# Designing an antibody against a transposase InsH N-terminal domain

This site poses a problem of mixed chemistry. Its largely helical surface sets hydrophobic side chains beside glutamines and arginines, so a binder has to cover the former while leaving the latter with water or hydrogen-bond partners. The target is a transposase InsH N-terminal domain-containing protein from Cytophagales, possibly just one domain of it, and the binder is an antibody Fv. All structures and binding outcomes here are computed predictions, not laboratory measurements.

Target: MDPVVFFKLVLVGYLENITNDRRLLEHCAMRLDLLYFLGYELDEALPWHSTVSRTRQLYPATVFEQLFDRVFGLCVQQGLVAGL

Starting design: VH: DVQLQESGPSLVKPSQTLSLTCSVTGDSISYNLLSWIRKFPGNRLEYMGYVFILGVTNYNPSLKSRISITRDTSKNQYYLDLNSVTTEDTATYYCANLARGYWGQGTLVTVSA VL: DIVLTQSPATLSVTPGNSVSLSCRASQSISNYLHWYQQKSHESPRLLIKAASTLASGIPSRFSGSGSGTDFTLSINSVETEDFGMYFCQQGYGLPLTFGGGTKLEIK

Co-folded model of the target and the binder:
Amino acid sequence: MDPVVFFKLVLVGYLENITNDRRLLEHCAMRLDLLYFLGYELDEALPWHSTVSRTRQLYPATVFEQLFDRVFGLCVQQGLVAGL
Amino acid sequence: DVQLQESGPSLVKPSQTLSLTCSVTGDSISYNLLSWIRKFPGNRLEYMGYVFILGVTNYNPSLKSRISITRDTSKNQYYLDLNSVTTEDTATYYCANLARGYWGQGTLVTVSA
Amino acid sequence: DIVLTQSPATLSVTPGNSVSLSCRASQSISNYLHWYQQKSHESPRLLIKAASTLASGIPSRFSGSGSGTDFTLSINSVETEDFGMYFCQQGYGLPLTFGGGTKLEIK
Repeated sequence: MDPVVFFKLVLVGYLENITNDRRLLEHCAMRLDLLYFLGYELDEALPWHSTVSRTRQLYPATVFEQLFDRVFGLCVQQGLVAGL
Repeated sequence: DVQLQESGPSLVKPSQTLSLTCSVTGDSISYNLLSWIRKFPGNRLEYMGYVFILGVTNYNPSLKSRISITRDTSKNQYYLDLNSVTTEDTATYYCANLARGYWGQGTLVTVSA
Repeated sequence: DIVLTQSPATLSVTPGNSVSLSCRASQSISNYLHWYQQKSHESPRLLIKAASTLASGIPSRFSGSGSGTDFTLSINSVETEDFGMYFCQQGYGLPLTFGGGTKLEIK
């Protein structure tokens, strides 16, 4: 799976609080702005949720939690999110 | 096609800093997770650490504060610094994108007086 | 650290026969187990990802199985180009760790 597409999917799931990969892909398929962000045409199929899940397993299990903690910390530091 | 290539000195004296560069061609490193791994004489592989986006890093506790892994996305390069080396740091050093199964060819670094 | 124990340390086989290599984890790592081949003077080559998924370009005579603590790499009808070192690597816990390796050699 293309790592850029994978990272963008993971980021969308984090920002929109979608924790299920099936729901994440269904959500992205209905959003023109997200399809553009992911680099997909309107008639182009998104990856299967199982492809996304298997791709996650190729990364260290904790790396995405570390990434989200860093993103959240930056948002709090910049005043964009009140310490959730 | 994506290629990773390690470069740096092949001989380093004890107590010095070992500095290596991993140059990546065929892809942008902006969203990649890059690991440094070394192989000791006797075929033992050791994970050294990784660097990812937004300053996300992890270092093997066995290397404690001796290790630093950084990147420069404008040069498409990763860097390994290992301070205060001893002869026990003699190994072949690899950079690798483990998630995609890409490894450099490796570079042998000998630590000797 | 999560210890990966590979056995046997050395495995001698006649080409055409099948073999199985073992990797055992000191705690459950789910399916976060990857298999690599490394031939002399080459870098490691990814064979199996996430316990059982064949990596791109790897011949179908290679397969992986297991989850939790016990994992197996199987090679059906070993070919002469298959001789070399085989390592398992876990991606579940930090630091990431590798097994000690199994040397596959001609009998």

H: and L: mark the binder's heavy and light chains, each numbered sequentially; unprefixed residues belong to the target. The starting design is the first lead.

## 1. H:A99->L and L:L96->Y

H:A99 in CDR-H3 rests against L58 and Y59, and L:L96 in CDR-L3 against P60. The predicted verdict on the pair is detrimental. No reliable pose emerges. Both swaps add bulk around one short stretch of target, so crowding is plausible, though neither can be blamed individually.

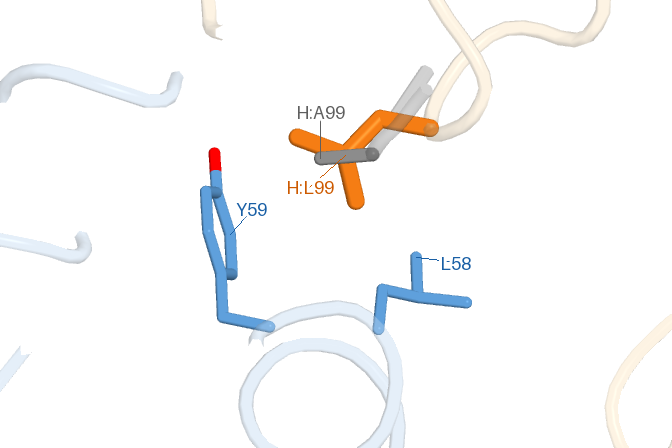
H:A99->L beside L58 and Y59, with the old side chain gray, the new one orange and target residues blue. Each close-up shows one of several predicted models, with close polar atoms joined by dashes; the description keeps to bonds found in a majority of the models.

## 2. H:Y50->E and L:N31->L

H:Y50 in CDR-H2 covers P60 and V63 and hydrogen-bonds to Q66, while L:N31 in CDR-L1 hydrogen-bonds to Q57. With both swaps, binding would probably be compromised. The model cannot place this variant confidently. Glutamate brings charge to a hydrophobic patch and leucine's side chain cannot hydrogen-bond; either could contribute.

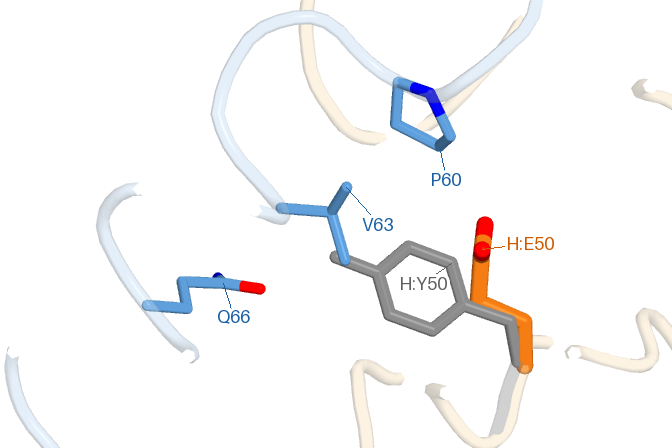
H:Y50->E laid onto the earlier pose, with P60, V63 and Q66.

## 3. H:V56->D

H:V56 in CDR-H2 lies against Q66, L67 and R70. The swap is predicted to destabilize the complex, and the pose becomes uncertain. Aspartate could in principle pair with R70, but stripping water from a carboxylate beside L67 probably costs more than that would return.

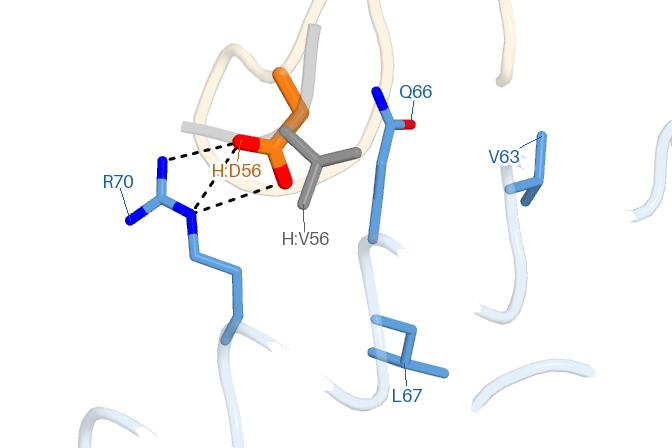
H:V56->D with V63, Q66, L67 and R70.

## 4. H:L54->T

H:L54 in CDR-H2 contacts L67 and makes a backbone hydrogen bond to R70. The threonine variant is expected to engage the target less strongly than the current lead. It has no dependable pose. Threonine offers the same backbone, so the likelier loss is leucine's hydrophobic reach.

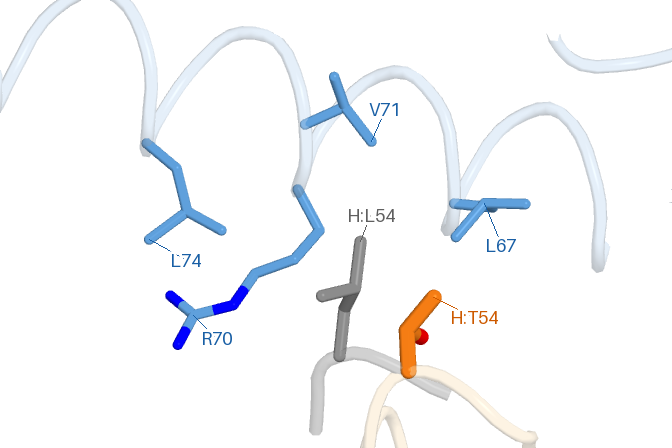
H:L54->T laid onto the earlier pose, with L67, R70, V71 and L74.

## 5. H:F52->L

H:F52 in CDR-H2 sits on V63. The model judges the swap detrimental and finds no convincing arrangement. Since leucine is also hydrophobic, the ring's size and flat shape seem to matter.

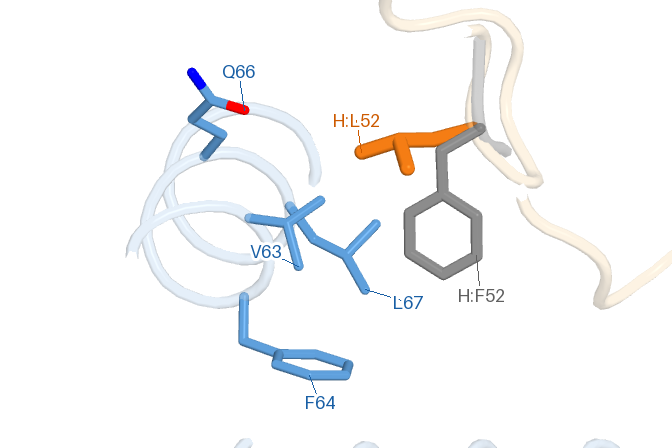
H:F52->L laid onto the earlier pose, with V63, F64, Q66 and L67.

## 6. L:N31->W

This design changes only L:N31, the hydrogen-bond partner of Q57. With tryptophan there, binding would probably suffer. The pose is unresolved, but a large ring may fit poorly at this polar spot.

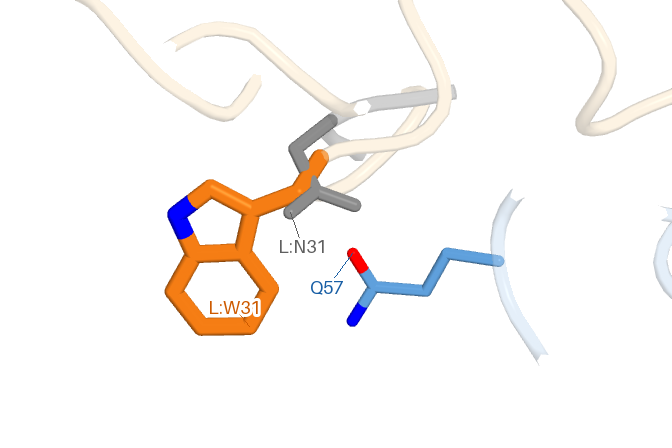
L:N31->W next to Q57.

## 7. H:T57->I

H:T57 in CDR-H2 only grazes Q66. The swap is predicted to stabilize the complex, and this design becomes the current lead. H:I57 makes a backbone hydrogen bond to Q66 and L:L94 gains contact with T62, while H:Y31 loses F7 and H:L54 loses L67. Because the new bond uses the backbone, isoleucine probably acts indirectly, by adjusting how the loop sits.

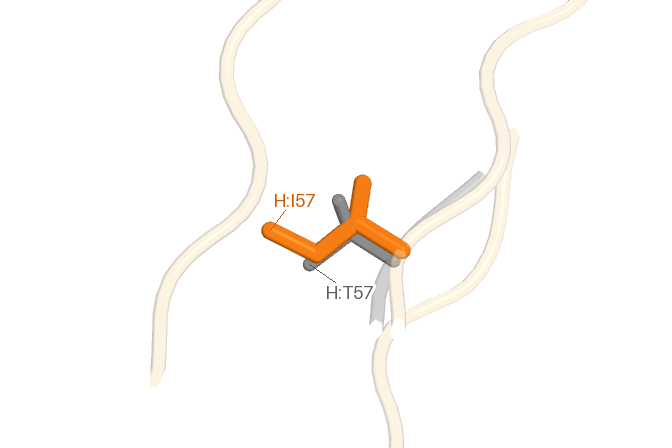
H:T57->I, with no target residue near enough to be drawn.

## 8. H:Y50->R

H:Y50 still touches P60 and V63 and bonds to Q66. The arginine variant is expected to bind far less strongly than the current lead, and no trustworthy pose is found. Both charges have now fared poorly here, glutamate as part of a pair, which suggests a need for a neutral ring with a hydrogen-bonding tip.

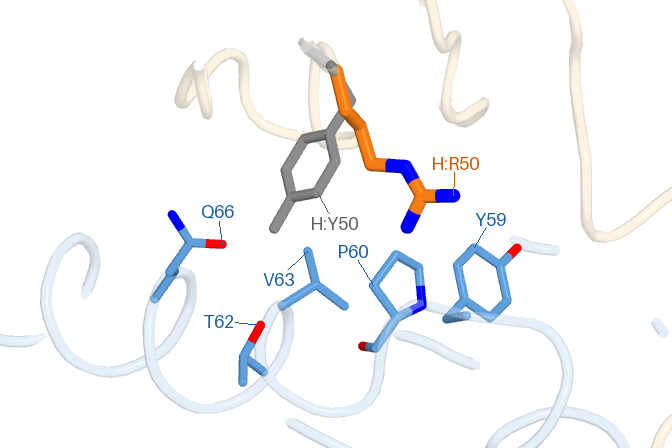
H:Y50->R laid onto the earlier pose, with Y59, P60, T62, V63 and Q66.

## 9. L:Y32->L

L:Y32 in CDR-L1 leans on Q57 and A61. The predicted verdict is beneficial, and the swap is carried forward. Leucine keeps Q57 and gives up A61, while H:R100 picks up contact with P3. A smaller side chain may let the Fv settle more comfortably, though the local contacts alone do not explain the gain.

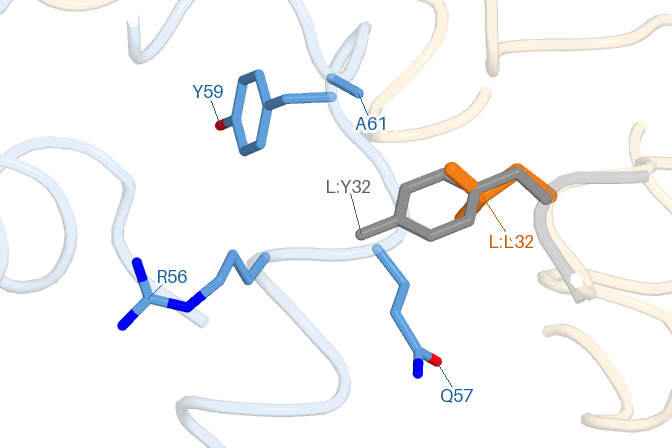
L:Y32->L with R56, Q57, Y59 and A61.

## 10. H:I57->V, H:R100->Y and L:N31->Q

H:I57 bonds to Q66 through its backbone, H:R100 in CDR-H3 meets P3, and L:N31 now only brushes Q57. With all three swaps, binding would probably be about the same, so the current lead stays. Valine preserves the bond, and glutamine remains marginal. H:Y100 touches M1 and P3 and hydrogen-bonds to the M1 backbone. H:G55 gains a backbone bond to R70, while L:L96 loses P60. The changes may offset one another, or each may matter little.

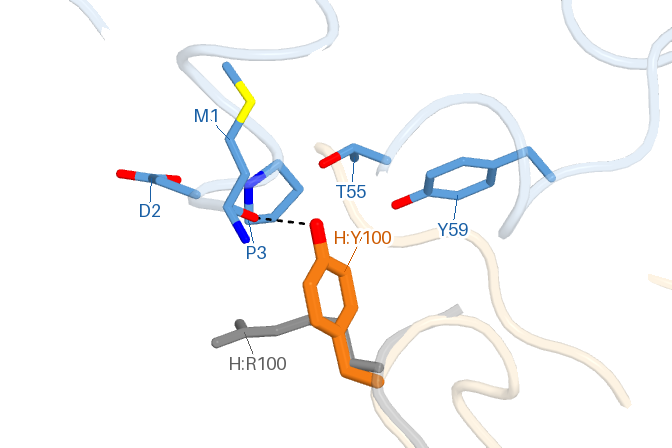
H:R100->Y with M1, D2, P3, T55 and Y59.

## 11. H:Y31->N

H:Y31 in CDR-H1 covers P3 and V4. The swap is predicted to destabilize the complex severely, leaving no credible pose. Small, polar asparagine probably cannot replace the broad ring over this hydrophobic helix start.

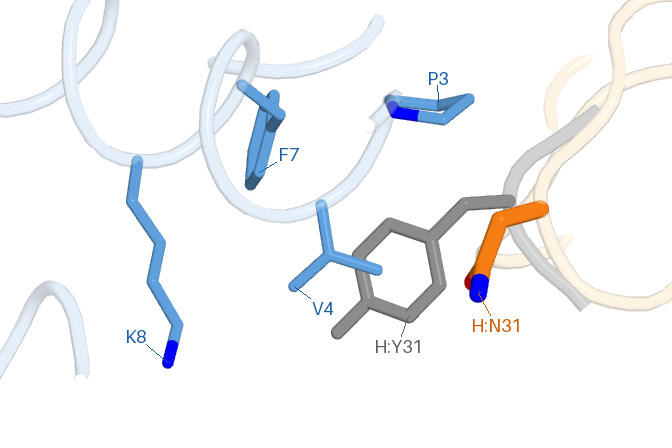
H:Y31->N with P3, V4, F7 and K8.

## 12. H:N32->D and L:N31->S

H:N32 in CDR-H1 has only a glancing contact with P3, as L:N31 does with Q57. This variant is expected to bind more strongly than the current lead, and replaces it. H:D32 lies against P3 and Y59 and hydrogen-bonds to Y59, whereas L:S31 makes no lasting contact. H:S28 gains P3 and L:L96 loses P60. A carboxylate is a good acceptor for a tyrosine hydroxyl, making aspartate a plausible contributor, but the swaps are not tested separately.

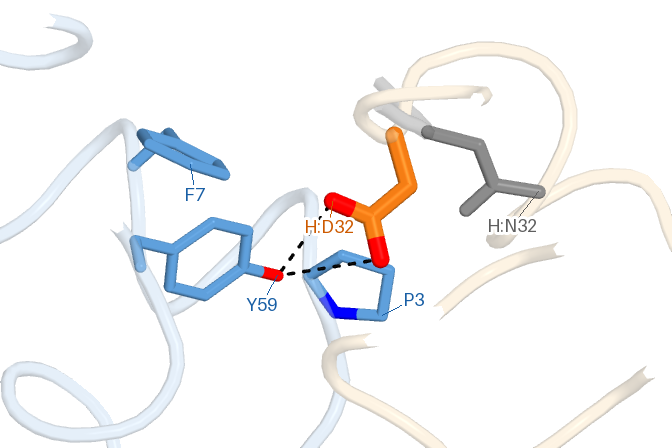
H:N32->D with P3, F7 and Y59.

## 13. H:A99->S, L:L32->H and L:T53->W

H:A99 touches L58 and Y59, L:L32 touches Q57, and L:T53 in CDR-L2 has no consistent target contact. The model finds the trio beneficial, and all three are carried forward. H:S99 keeps both neighbors and adds a hydrogen bond to Y59, L:H32 stays on Q57, and L:W53 reaches R54 and L58. L:H34 gains contact with L58, while H:S28 loses P3. Serine adds a hydroxyl with little bulk and tryptophan covers more surface; either may help, but the credit is shared by the set.

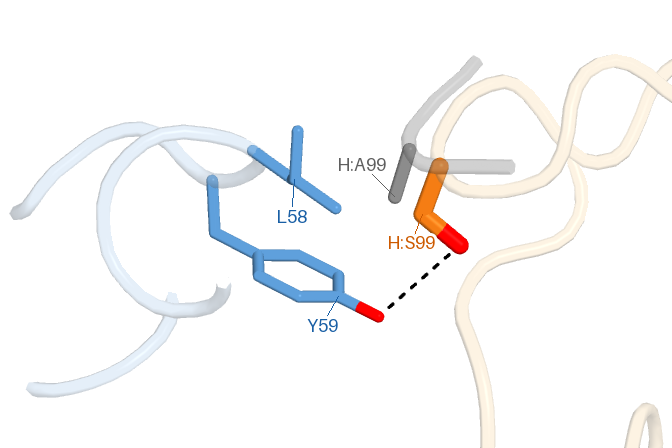
H:A99->S with L58 and Y59.

## 14. H:R100->Y, L:H32->Y and L:W53->T

H:R100 contacts P3, L:H32 contacts Q57, and L:W53 spans R54 and L58. With these swaps, binding would probably be weakened, so the current lead stands. H:Y100 keeps P3 and again bonds to the M1 backbone, and L:Y32 keeps Q57. L:T53 hardly reaches R54, and both it and H:S99 lose L58. Thinner coverage of L58 is a likely cause, although design 9 also argues against tyrosine at L:32.

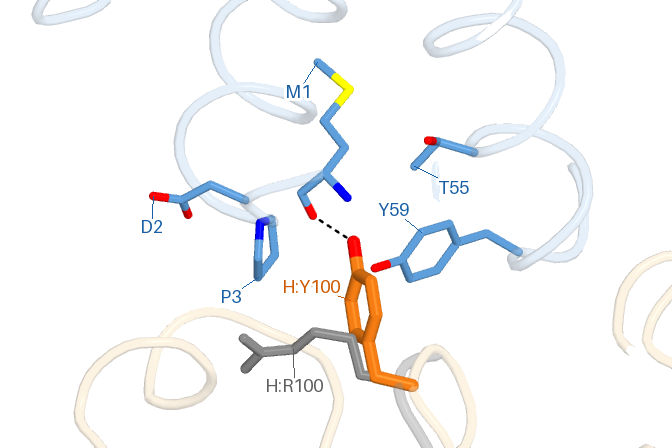
H:R100->Y in this combination, with M1, D2, P3, T55 and Y59.

## 15. H:L33->Y and L:L96->I

H:L33 in CDR-H1 bridges Y59 and V63, while L:L96 skims P60. The pair is predicted to destabilize the complex and is not kept. H:Y33 retains only Y59, L:I96 has no persistent contact, and H:S99 loses L58. The larger tyrosine may disturb a close fit, though the isoleucine could also be responsible.

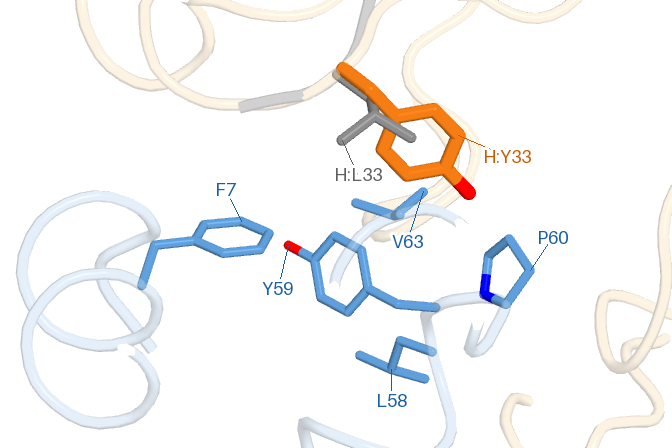
H:L33->Y with F7, L58, Y59, P60 and V63.

## What this target wants from a binder

Design 13 is the best overall, with a confidently modelled interface and predicted binding far better than the start. It carries H:N32->D, H:T57->I, H:A99->S, L:N31->S, L:Y32->H and L:T53->W.

Final design: VH: DVQLQESGPSLVKPSQTLSLTCSVTGDSISYDLLSWIRKFPGNRLEYMGYVFILGVINYNPSLKSRISITRDTSKNQYYLDLNSVTTEDTATYYCANLSRGYWGQGTLVTVSA VL: DIVLTQSPATLSVTPGNSVSLSCRASQSISSHLHWYQQKSHESPRLLIKAASWLASGIPSRFSGSGSGTDFTLSINSVETEDFGMYFCQQGYGLPLTFGGGTKLEIK

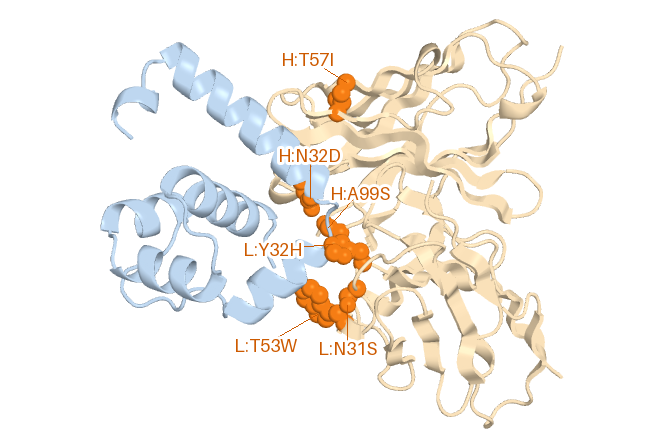
The final complex, with the target pale blue, the binder pale orange and side chains that differ from the start as orange spheres.

The predictions favor aromatic rings at three heavy-chain positions: H:Y31 over V4, H:Y50 over V63 with a hydrogen bond to Q66, and H:F52 against F7, V63 and L67. Around them they favor aliphatic residues, with H:L33 between Y59 and V63 and H:L54 and H:V56 along the helix bearing Q66 and R70. H:I57 appears to support a backbone bond to Q66.

On evidence from combined swaps, they also favor compact hydrogen-bond partners for Y59 at H:32 and H:99, and a broad ring at L:53 over R54 and L58. At L:32, leucine or histidine looks preferable to tyrosine.

They disfavor charge at H:50 and H:56, smaller side chains at H:31, H:52 and H:54, and tryptophan at L:31. Extra bulk at H:33, H:99 or L:96 is suspect, though seen only in paired swaps, and reaching M1 with tyrosine at H:100 shows no predicted benefit in either combination tried.